Engineer: The target is a phage tail assembly protein from an unclassified Nostoc.

Target sequence: MLTTEFDFTLPRGLMDTEGVVHRDGVMRLATAKDEIAVQKDQRAKEGEAYSTLVMFSRVIVRVGTLSKITPEILENLFTRDLSYLREFYNRINQQGNSEIAVCCPSCNNKFSTELALSGEF

Starting nanobody, numbered sequentially: QVQLVESGGGLVQPGGSLRLSCAASGSLDGLYSMGWYRQAPGEQRESVASMFSDGSTSYADSVKGRFTISRDNAKNTVALQMNSLKPEDTAVYYCHAALQEDDGMVSYWGQGTQVTVSS

Predicted structure:
Amino acid sequence: MLTTEFDFTLPRGLMDTEGVVHRDGVMRLATAKDEIAVQKDQRAKEGEAYSTLVMFSRVIVRVGTLSKITPEILENLFTRDLSYLREFYNRINQQGNSEIAVCCPSCNNKFSTELALSGEF
Amino acid sequence: QVQLVESGGGLVQPGGSLRLSCAASGSLDGLYSMGWYRQAPGEQRESVASMFSDGSTSYADSVKGRFTISRDNAKNTVALQMNSLKPEDTAVYYCHAALQEDDGMVSYWGQGTQVTVSS
Repeated sequence: MLTTEFDFTLPRGLMDTEGVVHRDGVMRLATAKDEIAVQKDQRAKEGEAYSTLVMFSRVIVRVGTLSKITPEILENLFTRDLSYLREFYNRINQQGNSEIAVCCPSCNNKFSTELALSGEF
Repeated sequence: QVQLVESGGGLVQPGGSLRLSCAASGSLDGLYSMGWYRQAPGEQRESVASMFSDGSTSYADSVKGRFTISRDNAKNTVALQMNSLKPEDTAVYYCHAALQEDDGMVSYWGQGTQVTVSS
């Protein structure tokens, strides 16, 4: 079975406008189409942080019972949850793209460099 | 703008079968997946089965081999055939659709249909 979706649980949770906290979600693998769409998105021109939210709004399939996953809703993420999602995104996409990719303490530097070169995260 | 209408829930004895159906109305442009979630009292809503736009499927481990998701080509309908039902399958079953829209991923949910498996 090909796995293209991955379950996650936010450390703190995303609060909706009714005060309900949503923690469980699903992220799918990103594709080149997603990267192109983020680069074309007007909101992503406001900075790298916002381009990350635009990408997440495309690849996060569900968070709890939220009806929409938009960059504006994702602005409400606690910073610990945002950091968690950045790491989760990188793990599923890097490990999926490289079957034997091994991360060590020095690979954190490579990870940061790859993100800077891609310009998306 | 998308509406999901479920049918087929009910009461059944252990070992029995039910077939759930979900009809989608409205535009399905951008459809990423359609499928079924369930929620038992006091539990979080969990994925049961999904059909993706490329026709591939995914199942929860607890239902593999017993449940089958299928799509009716003519009606934008997904069905869940549930065989060998167990008391643990008792839950409200929700149809779910995920669509990639211009402003992000959008979830649409049905109202839910009760499935009760008891002797």

Analyst: All structures and binding outcomes here are model predictions, not laboratory measurements.

Engineer: What do T57M in the nanobody's CDR2 and Q100W in CDR3 do?

Analyst: Predicted affinity falls sharply, and the complex cannot be placed reliably. Binder T57 has no lasting contact, while Q100 rests against target R58. Tryptophan may be too bulky there, though either swap could be responsible.

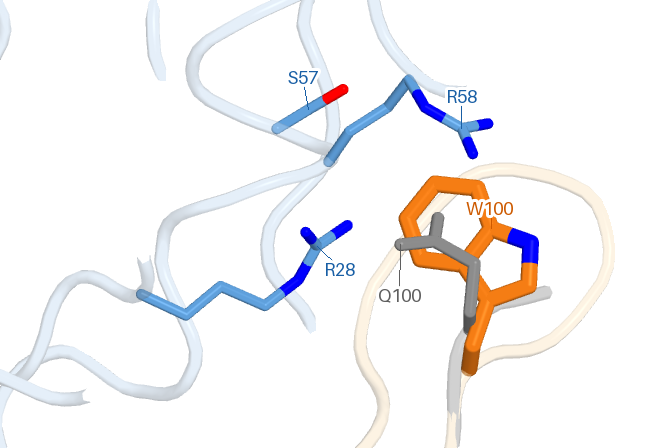
Q100W near target R28, S57 and R58, with the old side chain gray, the new one orange and target residues blue. Each close-up shows one of several predicted models, with close polar atoms joined by dashes; the discussion ignores those that don't recur across predictions.

Engineer: What about S33T in CDR1, S56R in CDR2 and V106A in CDR3?

Analyst: That is a large predicted gain, and it becomes the baseline. Neither serine holds a contact, whereas T33 grazes target E5 and the long R56 hydrogen-bonds to target T4. A106 meets target K68 as valine does. Binder E101 gains a salt bridge to K68, and D103 shifts its packing from target T70 to K68. Alanine may leave room for these acids, but no swap is isolated.

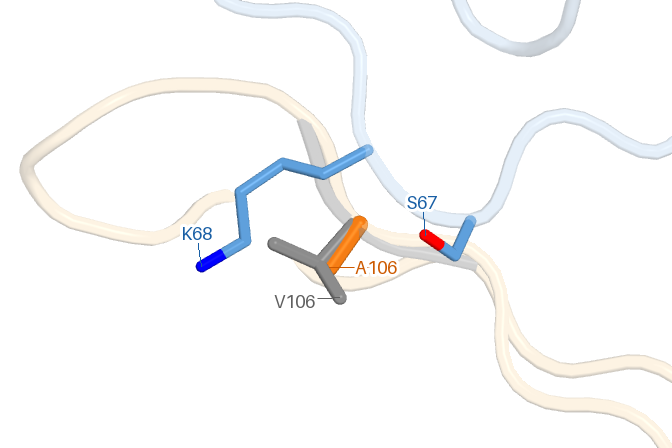
V106A beside target S67 and K68.

Engineer: And F52Y in CDR2, with M105I and S107G in CDR3?

Analyst: The variant comes out far behind in the prediction, without a dependable pose. In the baseline, F52 lies against target E5. M105 pairs its backbone with target S57 and I69 and nestles against I60 and V61, while S107 pairs with target S67. Branched isoleucine and flexible glycine could disturb that pairing.

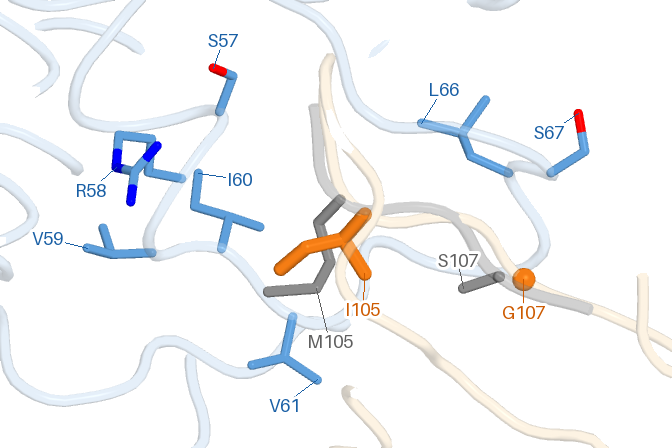
M105I and S107G by target S57 through V61, L66 and S67.

Engineer: How do R56T and Q100A fare?

Analyst: Predicted affinity falls. The baseline's R56 hydrogen-bonds to target T4, and its Q100 bonds to target R28 while leaning on R58. Both replacements lose contact, probably because they are too short.

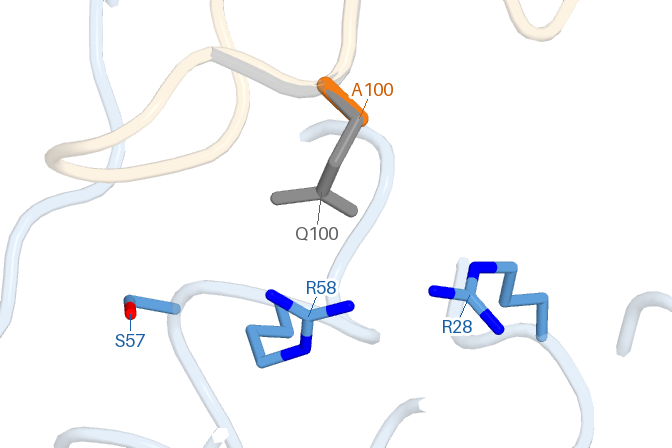
Q100A near target R28, S57 and R58.

Engineer: Suppose we combine T33A, M105F and S107K.

Analyst: The predicted loss is large, and the binding pose is uncertain. T33 only brushes the target, so I suspect the CDR3 swaps. Phenylalanine may crowd methionine's spot by target I60 and V61, and lysine brings positive charge near target R62.

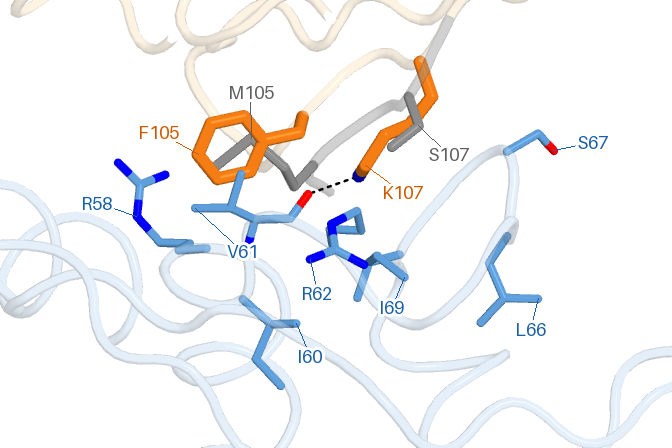
M105F and S107K amid target R58, I60, V61, R62, S67 and I69.

Engineer: What happens with Y32H in CDR1 and G104E in CDR3?

Analyst: Predicted affinity drops steeply, with no trustworthy pose. Y32 hydrogen-bonds to target E5 and covers E5, R28 and V61, a reach histidine may lack. G104 skims target S57, K68 and I69, where a side chain might not fit.

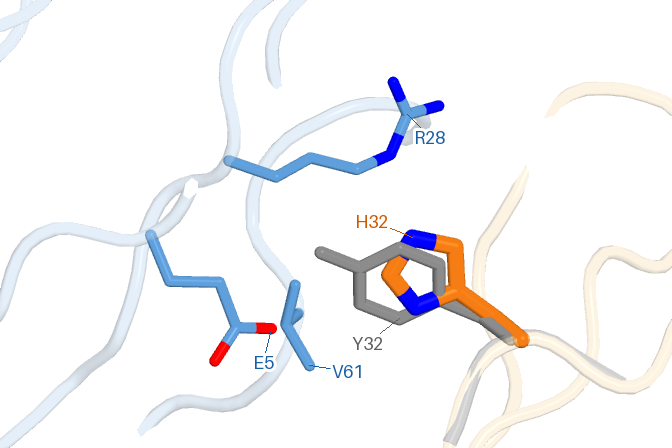
Y32H laid onto the earlier pose, with target E5, R28 and V61.

Engineer: And A98E with D103A, both in CDR3?

Analyst: They come out far behind, and the prediction settles on no clear pose. Glutamate puts charge where A98 lightly meets the target's hydrophobic V61, and alanine cannot keep D103's salt bridge to target K68. Either could matter.

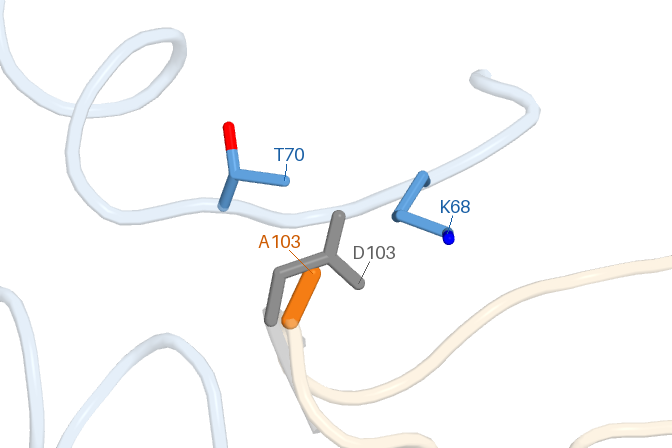
D103A laid onto the earlier pose, near target K68 and T70.

Engineer: What if R56T is paired with M105I?

Analyst: That brings a large predicted loss and an unreliable pose. Threonine again replaces the arginine that reaches target T4, but alongside Q100A it costs less. This points toward isoleucine fitting methionine's site poorly, without proving it.

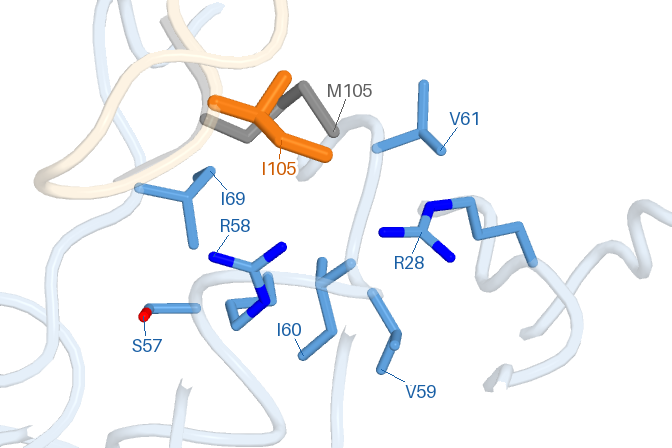
M105I among target R28, S57 through V61, and I69.

Engineer: How about T33S, R56S and A106W?

Analyst: The variant comes out behind in the prediction. The serines give up the contacts with target E5 and T4. W106 still touches target K68, but binder E101 loses its salt bridge, D103 shifts its packing back to target T70, and Q100 loses its bond to target R28. The large ring may displace its neighbors.

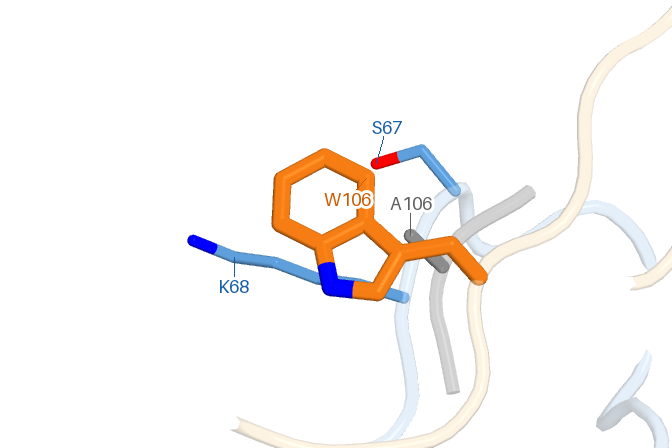
A106W beside target S67 and K68.

Engineer: What does T33S do with S107N?

Analyst: Predicted affinity rises, making this the baseline. S33 gives up only a faint touch on target E5. N107 keeps serine's backbone pairing and packing with target S67, and adds a hydrogen bond to the V61 backbone and contact with R62. Its longer amide is the likelier source of the gain, though the swaps come together.

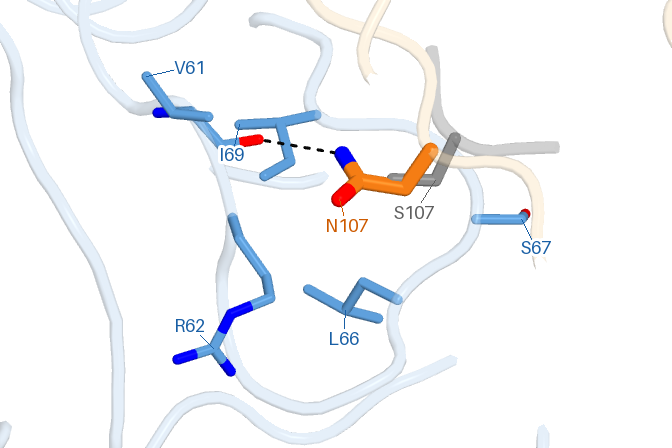
S107N with target V61, R62, L66, S67 and I69.

Engineer: What follows from F52I, M105R and A106I?

Analyst: A large predicted loss. I52 still meets target E5, and I106 presses more closely on target K68 than alanine. R105 keeps the backbone pairing and adds bonds to the target backbone at R58 and I60, but sits near the like-charged R28. Binder Q100 loses its contacts and E101 its salt bridge. D103 gains a bridge to target R43 but approaches the acidic E72. Repulsion and crowding may outweigh the new bonds.

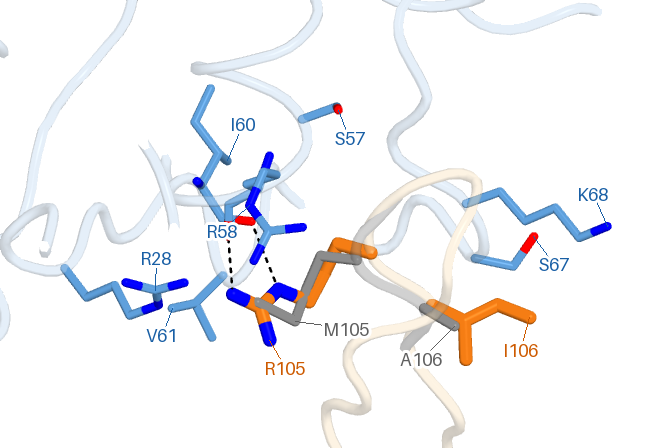
M105R and A106I near target R28, S57, R58, I60, V61, S67 and K68.

Engineer: And F52N, R56N and A106E?

Analyst: Predicted affinity falls. The asparagines let go of target E5 and T4. Glutamate might seem suited to target K68, yet E106 merely rests against it, while binder E101 loses its salt bridge and D103 its packing there. Again, a larger residue at 106 may interfere.

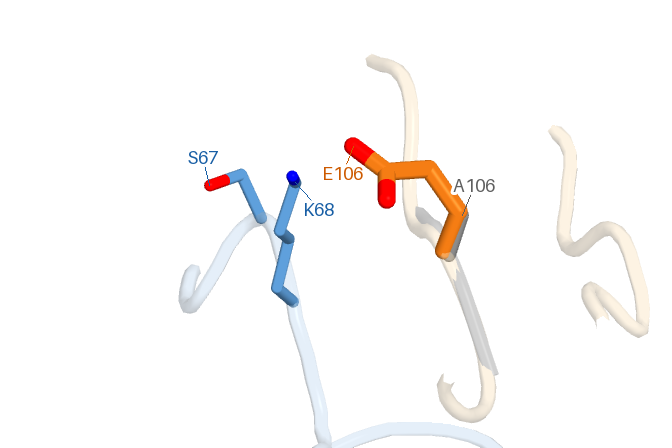
A106E beside target S67 and K68.

Engineer: What about F52G with D103E?

Analyst: Predicted affinity is about unchanged, so the baseline stays. Glycine loses the contact with target E5, and binder R56 loses its bond to T4. E103 leaves target K68, and both it and binder D102 make backbone hydrogen bonds to target R43. These may compensate, and the lost contacts appear dispensable here.

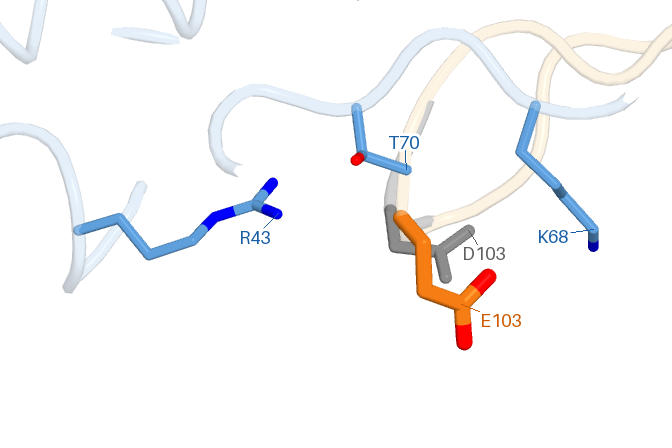
D103E with target R43, K68 and T70.

Engineer: How do F52I and the CDR3 swaps H96D and G104D compare?

Analyst: They come out far behind in the prediction, with no credible pose. F52 seems replaceable, and H96 only grazes target R62. G104 lies by target S57 and I69, so aspartate may crowd that spot, although H96D could also contribute.

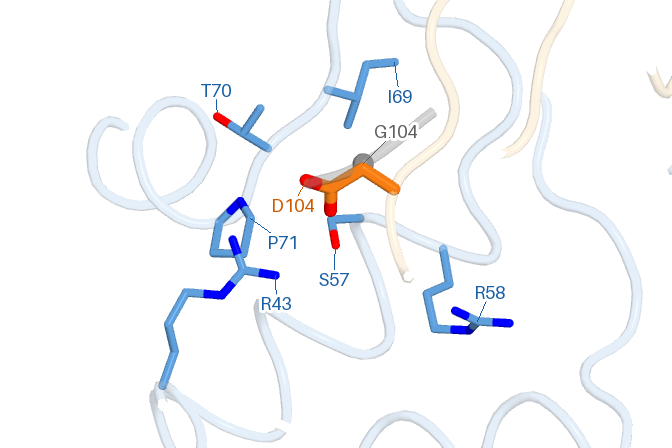
G104D laid onto the earlier pose, near target R43, S57, R58 and I69 through P71.

Engineer: And R56K, A98F and N107Y?

Analyst: Predicted affinity falls a long way, leaving the pose unresolved. Lysine keeps the charge of R56, which bonds to target T4. The other swaps put rings where small A98 and N107 approach target V61, plausibly crowding it and sacrificing asparagine's hydrogen bond.

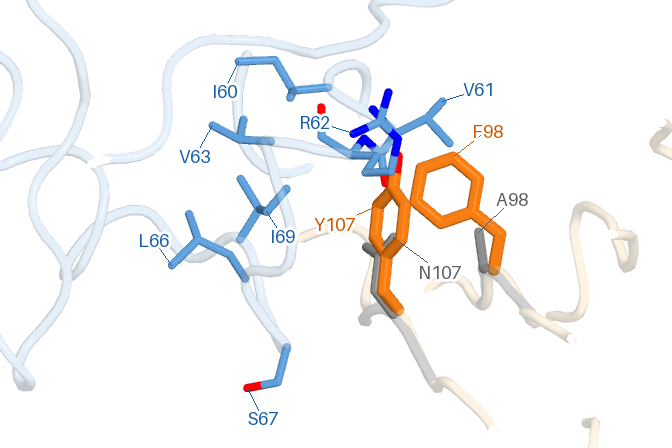
N107Y and A98F laid onto the earlier pose, by target I60 through V63, L66, S67 and I69.

Engineer: What do Y32T and D103T do?

Analyst: They give a large predicted loss. T32 keeps target V61 but loses E5 and R28. T103 trades the K68 salt bridge for glancing contacts. Binder N107 and W109 slip off target R62, and binder D54 nears the like-charged E5, despite new contacts from binder S50 to R62 and W109 to T65. Since losing D103's bridge is tolerated elsewhere, I suspect the missing tyrosine.

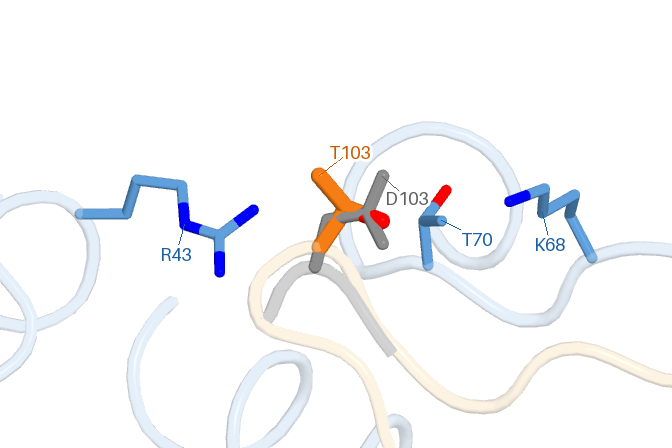
D103T near target R43, K68 and T70.

Engineer: Which design is best overall?

Analyst: The one carrying S56R, V106A and S107N. It comes out far ahead of the start in the prediction, with a confidently modelled interface.

Final sequence: QVQLVESGGGLVQPGGSLRLSCAASGSLDGLYSMGWYRQAPGEQRESVASMFSDGRTSYADSVKGRFTISRDNAKNTVALQMNSLKPEDTAVYYCHAALQEDDGMANYWGQGTQVTVSS

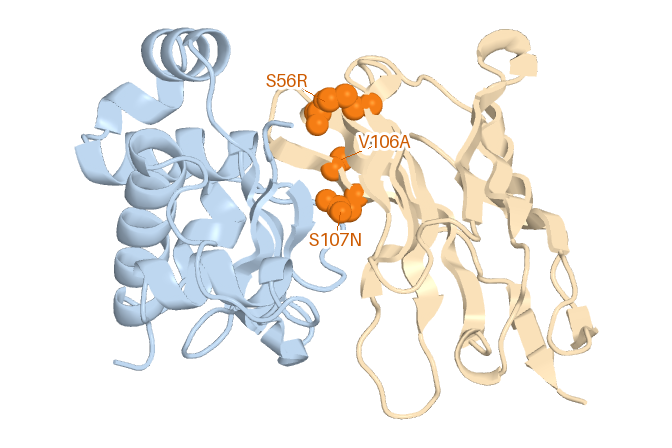
The final complex, target pale blue and binder pale orange, with side chains that differ from the start as orange spheres.

Engineer: So what does this target want from a binder?

Analyst: The predictions favor a CDR3 that pairs backbones with target S57, S67 and I69, using flexible, uncharged M105 against I60 and V61 and the amide of N107 at the V61 backbone. Binder Y32 spans target E5, R28 and V61, while framework Y37 and W109 hold target R62. Long polar side chains serve the edges: binder Q100 at target R28 and R58, and R56 at T4. Acids at 101 and 103 suit target K68, seemingly helped by a small residue at 106, though glutamate at 103 and glycine at 52 are tolerated together.

The predictions disfavor replacing Y32 or M105, enlarging A98, G104 or A106, and putting glycine, lysine or tyrosine at 107. Every variant combines swaps, so these preferences remain inferences.